Tuning a minibinder against the 4-hydroxyphenylacetate 3-monooxygenase reductase component

The target is the reductase component of 4-hydroxyphenylacetate 3-monooxygenase.

Target sequence: MLERTRLDPISYRDAMSRLAGHVQLITAANGGERRGVTVTASCSVSDSPPTVLVCLNGANPRNDVFVRGDSFALNLLGDEHRALAHAFSGRDQLDMDRRFALGQWTQLATGSPILVNATAAFDCRLIEVKTIATHLVLFGEVVDVALGPTRPPLIYVDRGYHSL

Starting minibinder sequence: DDDDDSREDRLERLRRNREKAAKLNKEEIDDALEEYKKLKKENKGNKKYDDKELAEIITIFSDSDDYLYDLMLKAIKKAR

Folding the sequences together gives this model.
Amino acid sequence: MLERTRLDPISYRDAMSRLAGHVQLITAANGGERRGVTVTASCSVSDSPPTVLVCLNGANPRNDVFVRGDSFALNLLGDEHRALAHAFSGRDQLDMDRRFALGQWTQLATGSPILVNATAAFDCRLIEVKTIATHLVLFGEVVDVALGPTRPPLIYVDRGYHSL
Amino acid sequence: DDDDDSREDRLERLRRNREKAAKLNKEEIDDALEEYKKLKKENKGNKKYDDKELAEIITIFSDSDDYLYDLMLKAIKKAR
Repeated sequence: MLERTRLDPISYRDAMSRLAGHVQLITAANGGERRGVTVTASCSVSDSPPTVLVCLNGANPRNDVFVRGDSFALNLLGDEHRALAHAFSGRDQLDMDRRFALGQWTQLATGSPILVNATAAFDCRLIEVKTIATHLVLFGEVVDVALGPTRPPLIYVDRGYHSL
Repeated sequence: DDDDDSREDRLERLRRNREKAAKLNKEEIDDALEEYKKLKKENKGNKKYDDKELAEIITIFSDSDDYLYDLMLKAIKKAR
């Protein structure tokens, strides 16, 4: 039975915990510095042209790597990538080089890091950044894609990692 | 042409908004400690969460990164 509840931070997070998200890594490399972050807040904006958006916490100056340059990539994770997801969320408290060492990386058109065994990867040119509330919204035109083998996707829902 | 979103303008907007975002994140931490107490009190599914798991659980819906995760982990340990 659907019930109204008052809007507050706890009820909002409870509601959002029910929204299943495909777990991804957003990655970029600029000026000899690379960064990756585990995210679920992304979506396709348009097919014409191919365009996506991704949300990142705006308080972290380390995320300036994503804005300083012209590109980023989105790497869709499968069930076997839980360790990568933990590492890139900061849970394992590894420095960035050690986080990247847990995977194998290549490049497509932009030079952004592409996870070799991703379920799919979207290589993006950064076209716009908006700031709102606590977050940055990065808009990327997809300029290249790679597809990996079909595999169960890694999902975040109900405050935990799951696979289909 | 595309001067509206130059790299310099983009970085200046980020800098201006970073202080606001940091203030909002600190306010979020107090609310998230209430969620931490709820999760710990309810002992949902009889699963025992350590502090790192609770910090990740609480912050991941906002596509949190190591900055918010570290702040949340410190707040959880202080609230023990």

Every structure and binding effect described here is a computer prediction, not a measurement.

1. What does E56Q do in the binder's second helix? Prediction: The variant ranks about the same, so the starting design remains the parent sequence, the best so far. Glu56 hydrogen-bonds to the target's His86, Ser89 and Tyr161 and forms a salt bridge with Arg91, whereas neutral Gln56 only grazes Arg91. New hydrogen bonds elsewhere, to target Arg13 and His135, may offset the loss.

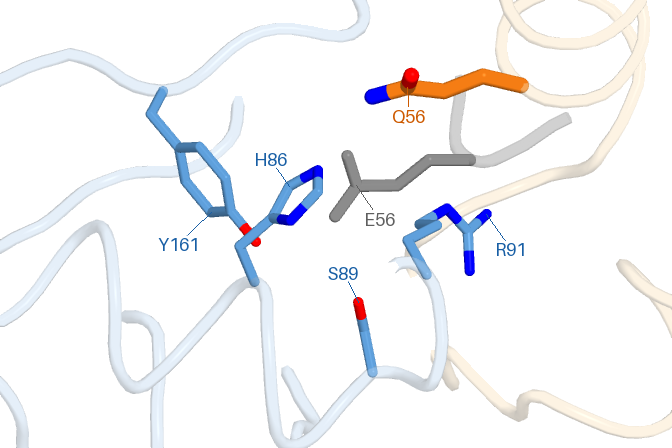
E56Q with the old side chain in gray, the new one in orange, and target His86, Ser89, Arg91 and Tyr161 in blue. Dashes in these pictures mark polar contacts in a single prediction; only those that persist from model to model count as bonds in the text.

2. How does D65H fare in the loop between the second and third helices? Prediction: Binding is expected to hold steady, and the parent sequence stays. Asp65 rests against target Asn57 and hydrogen-bonds to Asn60 and Asn63, while His65 lies against Ser89 instead. The loop seems able to accommodate histidine by changing partners.

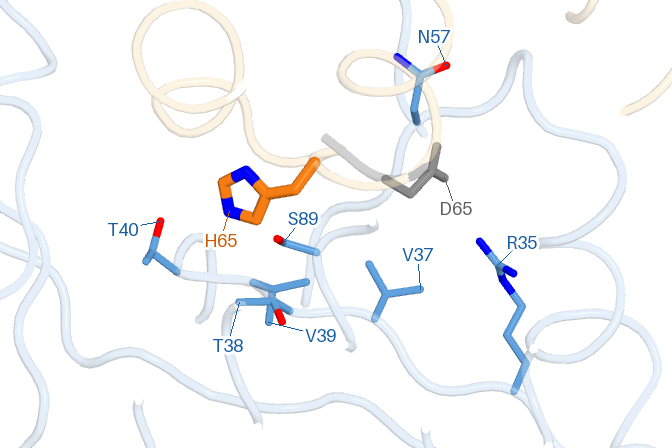
D65H with target residues including Thr38, Thr40, Asn57 and Ser89.

3. What happens with K38V/D66H, in the first and third helices? Prediction: The pair is expected to hurt binding and is dropped. Binder Lys38 forms a salt bridge with target Asp14, and binder Asp66 pairs with target Arg35, Arg62 and Arg99. The variant cannot be placed reliably on the target. Losing those charges is a plausible cause, though this comparison cannot divide the blame.

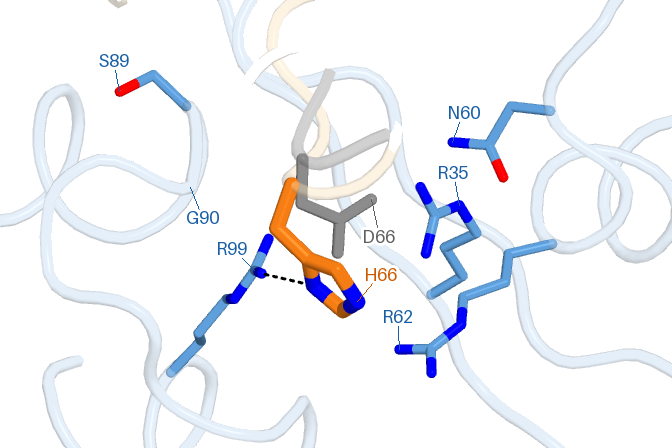
D66H with target residues including Arg35, Asn60, Arg62 and Arg99.

4. What is the effect of R13P in the first helix? Prediction: The variant ranks roughly level with the parent sequence and is not kept. The binder's Arg13 hydrogen-bonds to the backbone of target Val129, while Pro13 only brushes Thr131. That bond appears dispensable, and even proline's tendency to disrupt helices carries no evident cost here.

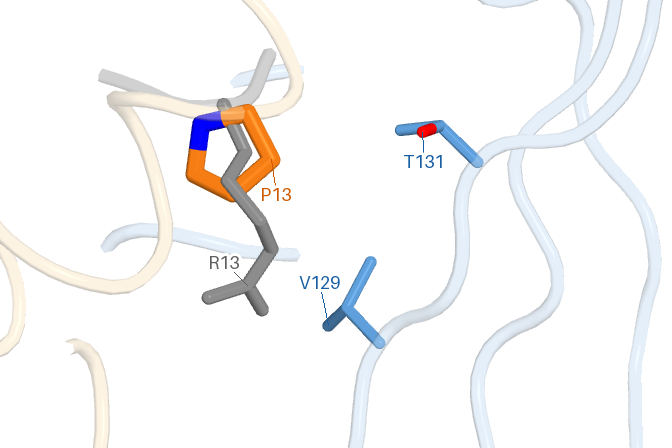
R13P beside target Val129 and Thr131.

5. How does D5Y, in the binder's N-terminal loop, compare? Prediction: Binding is expected to be essentially unchanged, and the parent sequence stands. Asp5 skims target Ile127, Glu128 and Val129, and Tyr5 finds no lasting partner. An aromatic ring presumably adds little without a surface to settle on.

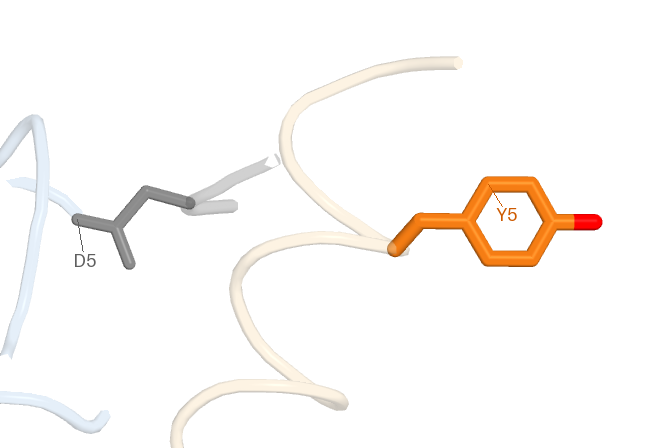
D5Y, with the old binder laid onto the new pose and no target residue close enough to draw.

6. What does L68T do in the third helix? Prediction: It ranks about even and is not carried forward. Leu68 makes only glancing contact with target Asn57, whereas Thr68 hydrogen-bonds to it. Polar groups must give up water to pair with each other, which may explain why the new bond brings no clear gain.

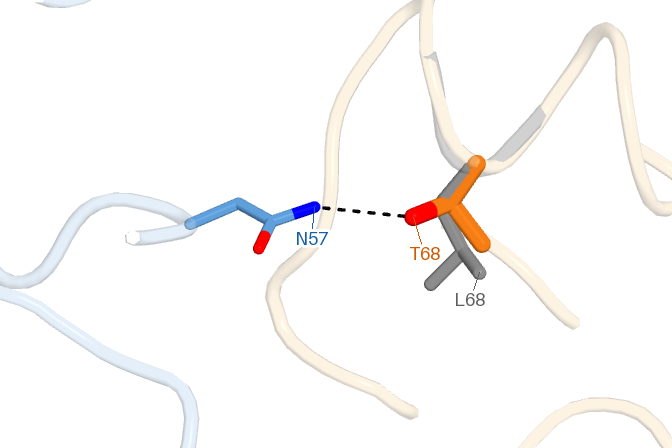
L68T beside target Asn57.

7. What happens with N17H in the first helix? Prediction: The replacement is predicted to improve binding and enters the parent sequence. Asn17 touches and hydrogen-bonds to target Thr131. His17 lies against Thr131, Thr134 and His135 and hydrogen-bonds to the backbone of Ala133 and His135. Its ring offers both a broad face and polar nitrogens, which probably suits this stretch of the target well enough to outweigh some packing lost earlier in the binder's helix.

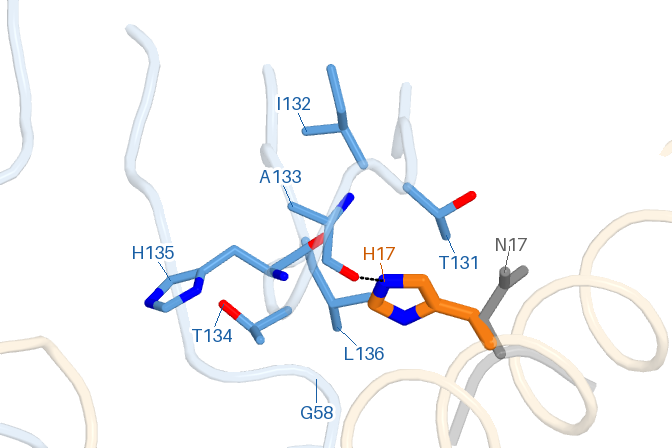
N17H with target Gly58 and the stretch from Thr131 to Leu136.

8. How does S64I/D66E fare, where the loop meets the third helix? Prediction: The variant is predicted to bind more tightly and becomes the parent sequence. Ser64 hardly reaches target Val37 and Thr38, but Ile64 nestles against Thr38, Tyr156 and Tyr161. Glu66 keeps the aspartate's salt bridges to target Arg35 and Arg99, loses its hydrogen bond to Asn60 and adds contact with Ser89. Hydrophobic packing with the charge preserved is a likely explanation, but neither replacement can be credited alone.

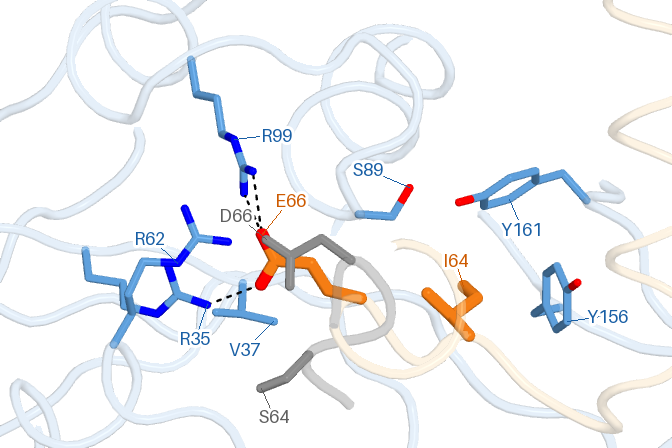
S64I/D66E with target residues including Arg35, Ser89, Arg99, Tyr156 and Tyr161.

9. What is the effect of A22Q in the first helix? Prediction: It ranks better and joins the parent sequence. Ala22 scarcely meets target Ala59, while the longer Gln22 rests against it and hydrogen-bonds to its backbone. Alanine's side chain offers no polar partner, so the advantage may lie in an amide that can reach the main chain of this target loop.

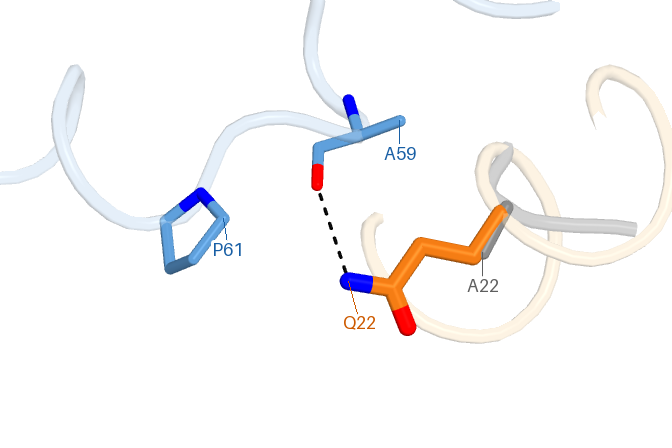
A22Q beside target Ala59 and Pro61.

10. How does N25V, a turn further along that helix, compare? Prediction: It is expected to help binding and is carried forward. Asn25 sits loosely near target Asn57, Ala59 and Thr134, whereas Val25 settles against Ala59. A compact nonpolar side chain plausibly suits that methyl group better. Binder Tyr67 also gains a hydrogen bond to the backbone of the same alanine.

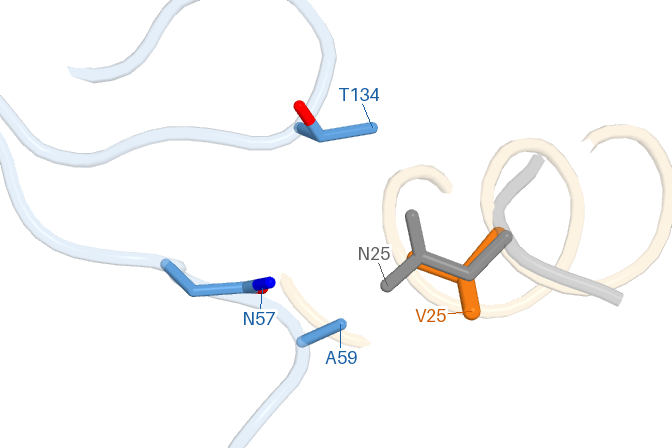
N25V with target Asn57, Ala59 and Thr134.

11. What does E28Q do in the first helix? Prediction: The variant ranks worse, so the parent sequence keeps Glu28. The glutamate forms a salt bridge with the target's Arg13, while Gln28 merely grazes Thr134. Because the side chains are nearly the same size, the missing charge is the likeliest cause.

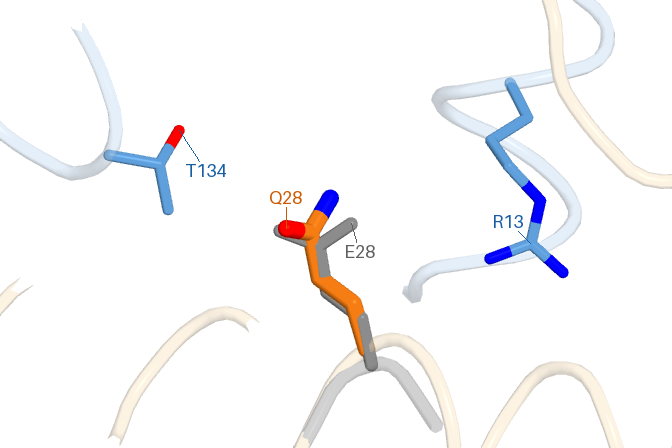
E28Q with target Arg13 and Thr134.

12. How does Y69D fare in the third helix? Prediction: It is predicted to impair binding severely and is discarded. Tyr69 lies against target Arg91, and the variant has no dependable bound arrangement. An acid might seem a natural partner for arginine, but the broad tyrosine ring may supply packing that a small carboxylate cannot.

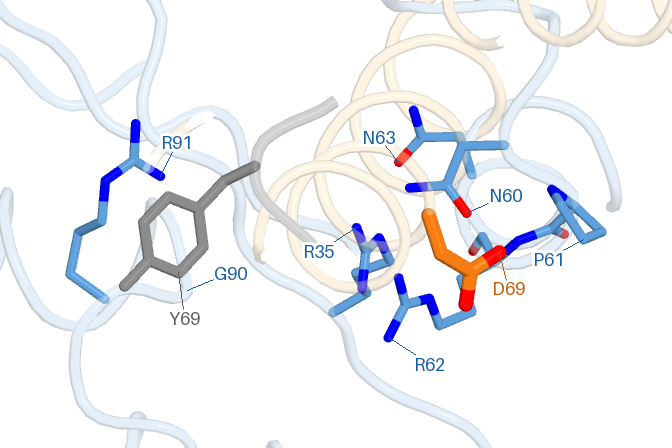
Y69D laid onto the earlier design's pose, with target residues including Arg35, Arg62, Gly90 and Arg91.

13. What happens with E66R at the start of the third helix? Prediction: The variant is predicted to bind far more weakly, and Glu66 stays. The glutamate forms salt bridges with target Arg35, Arg62 and Arg99 and touches Ser89 and Gly90. No trustworthy complex emerges with Arg66, probably because it brings a positive charge into an already positive cluster.

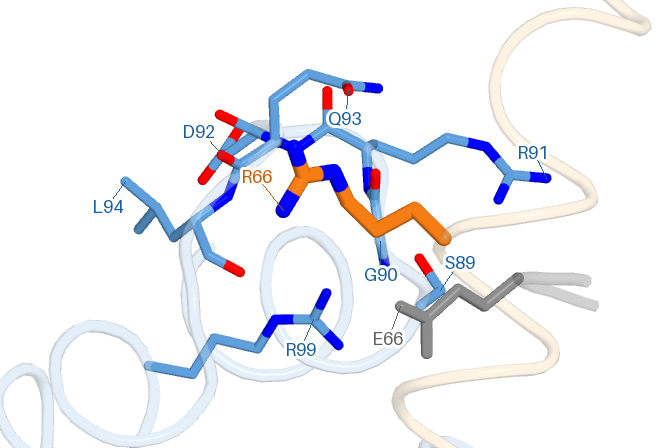
E66R laid onto the earlier design's pose, with target residues including Ser89, Gly90, Arg91 and Arg99.

14. What is the effect of I29V/K44G, in the first helix and the loop after it? Prediction: The pair ranks far worse and is dropped. Neither position has a lasting target contact before or after, so direct contacts do not explain the result. Elsewhere, binder Asp31 loses its packing with target Pro9, and binder Phe61 with Pro9 and Ile10. A change in the binder's own packing or flexibility is possible, but neither replacement can be singled out.

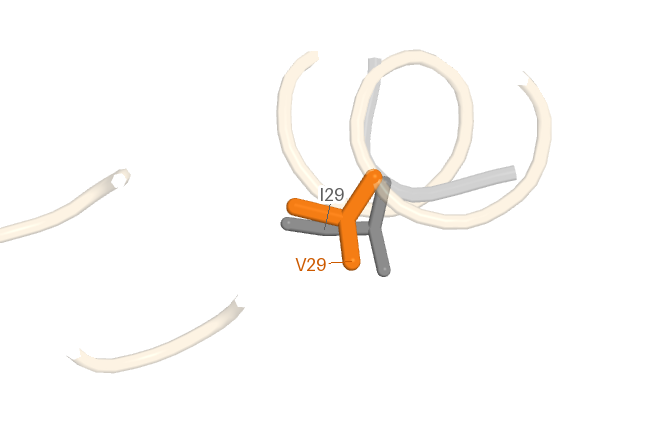
I29V, with no target residue close enough to draw.

15. How does Y69E compare in the third helix? Prediction: It is expected to hurt binding badly, and Tyr69 is retained. The ring that lies against target Arg91 is gone, and the variant's position on the target is uncertain. Glutamate reaches further than aspartate yet also fares poorly, suggesting that the trouble is the lost ring or the added charge rather than length.

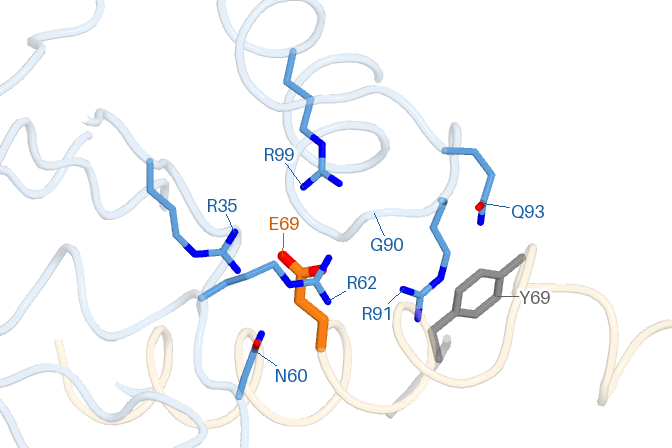
Y69E laid onto the earlier design's pose, with target residues including Arg35, Arg62, Arg91 and Arg99.

16. What does D3N do in the N-terminal loop? Prediction: The ranking hardly moves, and the parent sequence is unchanged. Neither Asp3 nor Asn3 stays in contact with the target, so this charge appears to matter little.

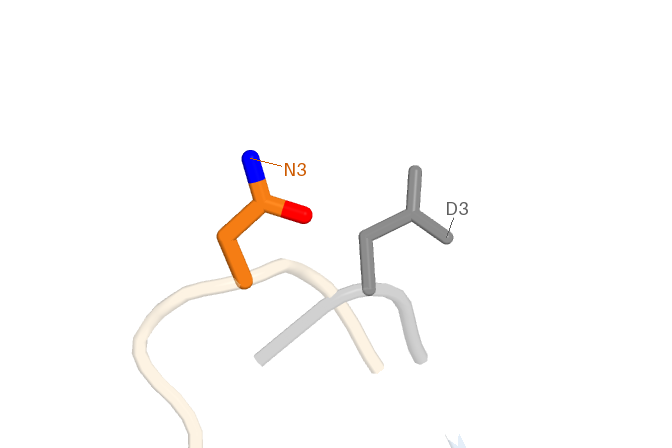
D3N, with the old binder laid onto the new pose and no target residue close enough to draw.

17. What happens with D65Y in the loop before the third helix? Prediction: The variant ranks much worse and is set aside. Asp65 touches and hydrogen-bonds to target Asn57, while Tyr65 yields no reliable complex. Histidine is tolerated here in the starting design, so lost charge alone is an unconvincing explanation. Tyrosine may be too bulky, or the loop may be less adaptable with Ile64 and Glu66 on either side.

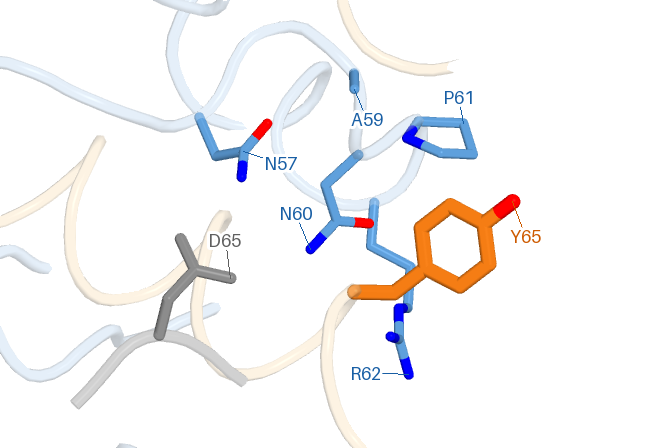
D65Y laid onto the earlier design's pose, with target Asn57, Ala59, Asn60, Pro61 and Arg62.

18. How does E66H fare in the third helix? Prediction: It is predicted to impair binding greatly, and the parent sequence stands. Histidine is mostly neutral and cannot reproduce the salt bridges from Glu66 to target Arg35, Arg62 and Arg99, and the variant cannot be positioned with confidence. Together with E66R and K38V/D66H, this points to a need for negative charge here.

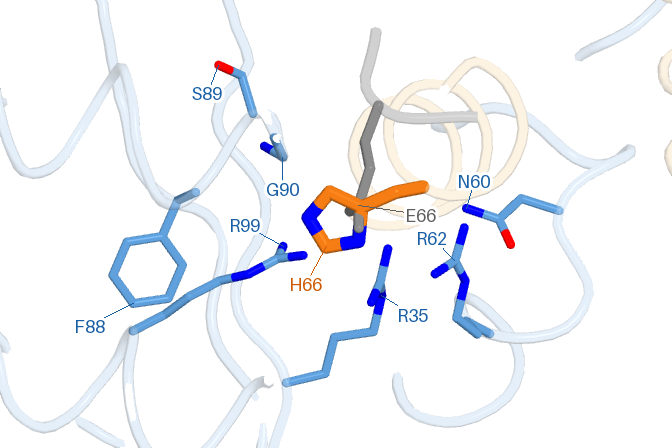
E66H laid onto the earlier design's pose, with target residues including Arg35, Arg62, Ser89 and Arg99.

The best design overall carries N17H/A22Q/N25V/S64I/D66E. It ranks far better than the starting design, and its interface is predicted with confidence.

Final sequence: DDDDDSREDRLERLRRHREKAQKLVKEEIDDALEEYKKLKKENKGNKKYDDKELAEIITIFSDIDEYLYDLMLKAIKKAR

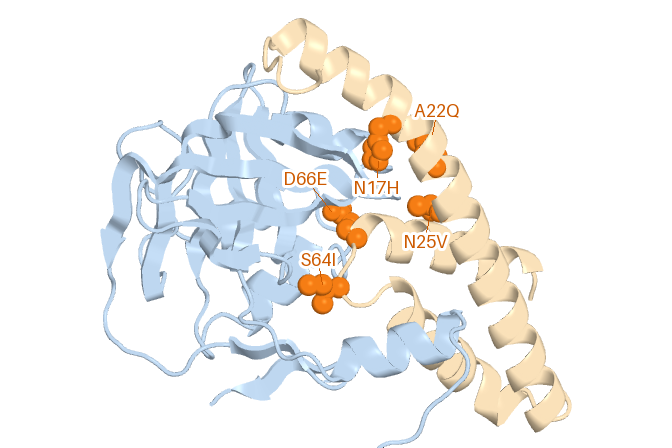
The whole final complex, with the target in pale blue, the binder in pale orange and the side chains that differ from the start as orange spheres.

What does this target want from a binder? Along the first helix, the predictions favor side chains that fit closely against the target's loops. Histidine at binder position 17 packs with target Thr131 and His135 while bonding to the Ala133 backbone. Glutamine at 22 and valine at 25 meet target Ala59, with an amide for its backbone and a small nonpolar group for packing. A hydrophobic residue at 64, against target Thr38 and Tyr156, also looks favorable, though isoleucine is introduced only together with D66E.

The predictions also favor acids at binder position 28, facing target Arg13, and especially at 66, facing Arg35, Arg62 and Arg99. Not every arginine calls for an acid, however: against target Arg91, position 69 does far better with tyrosine. The changes to avoid are a neutral residue at 28, a neutral or positive one at 66, an acid at 69 and tyrosine at 65. Positions that do not touch the target deserve care too, since I29V/K44G is predicted to weaken binding sharply.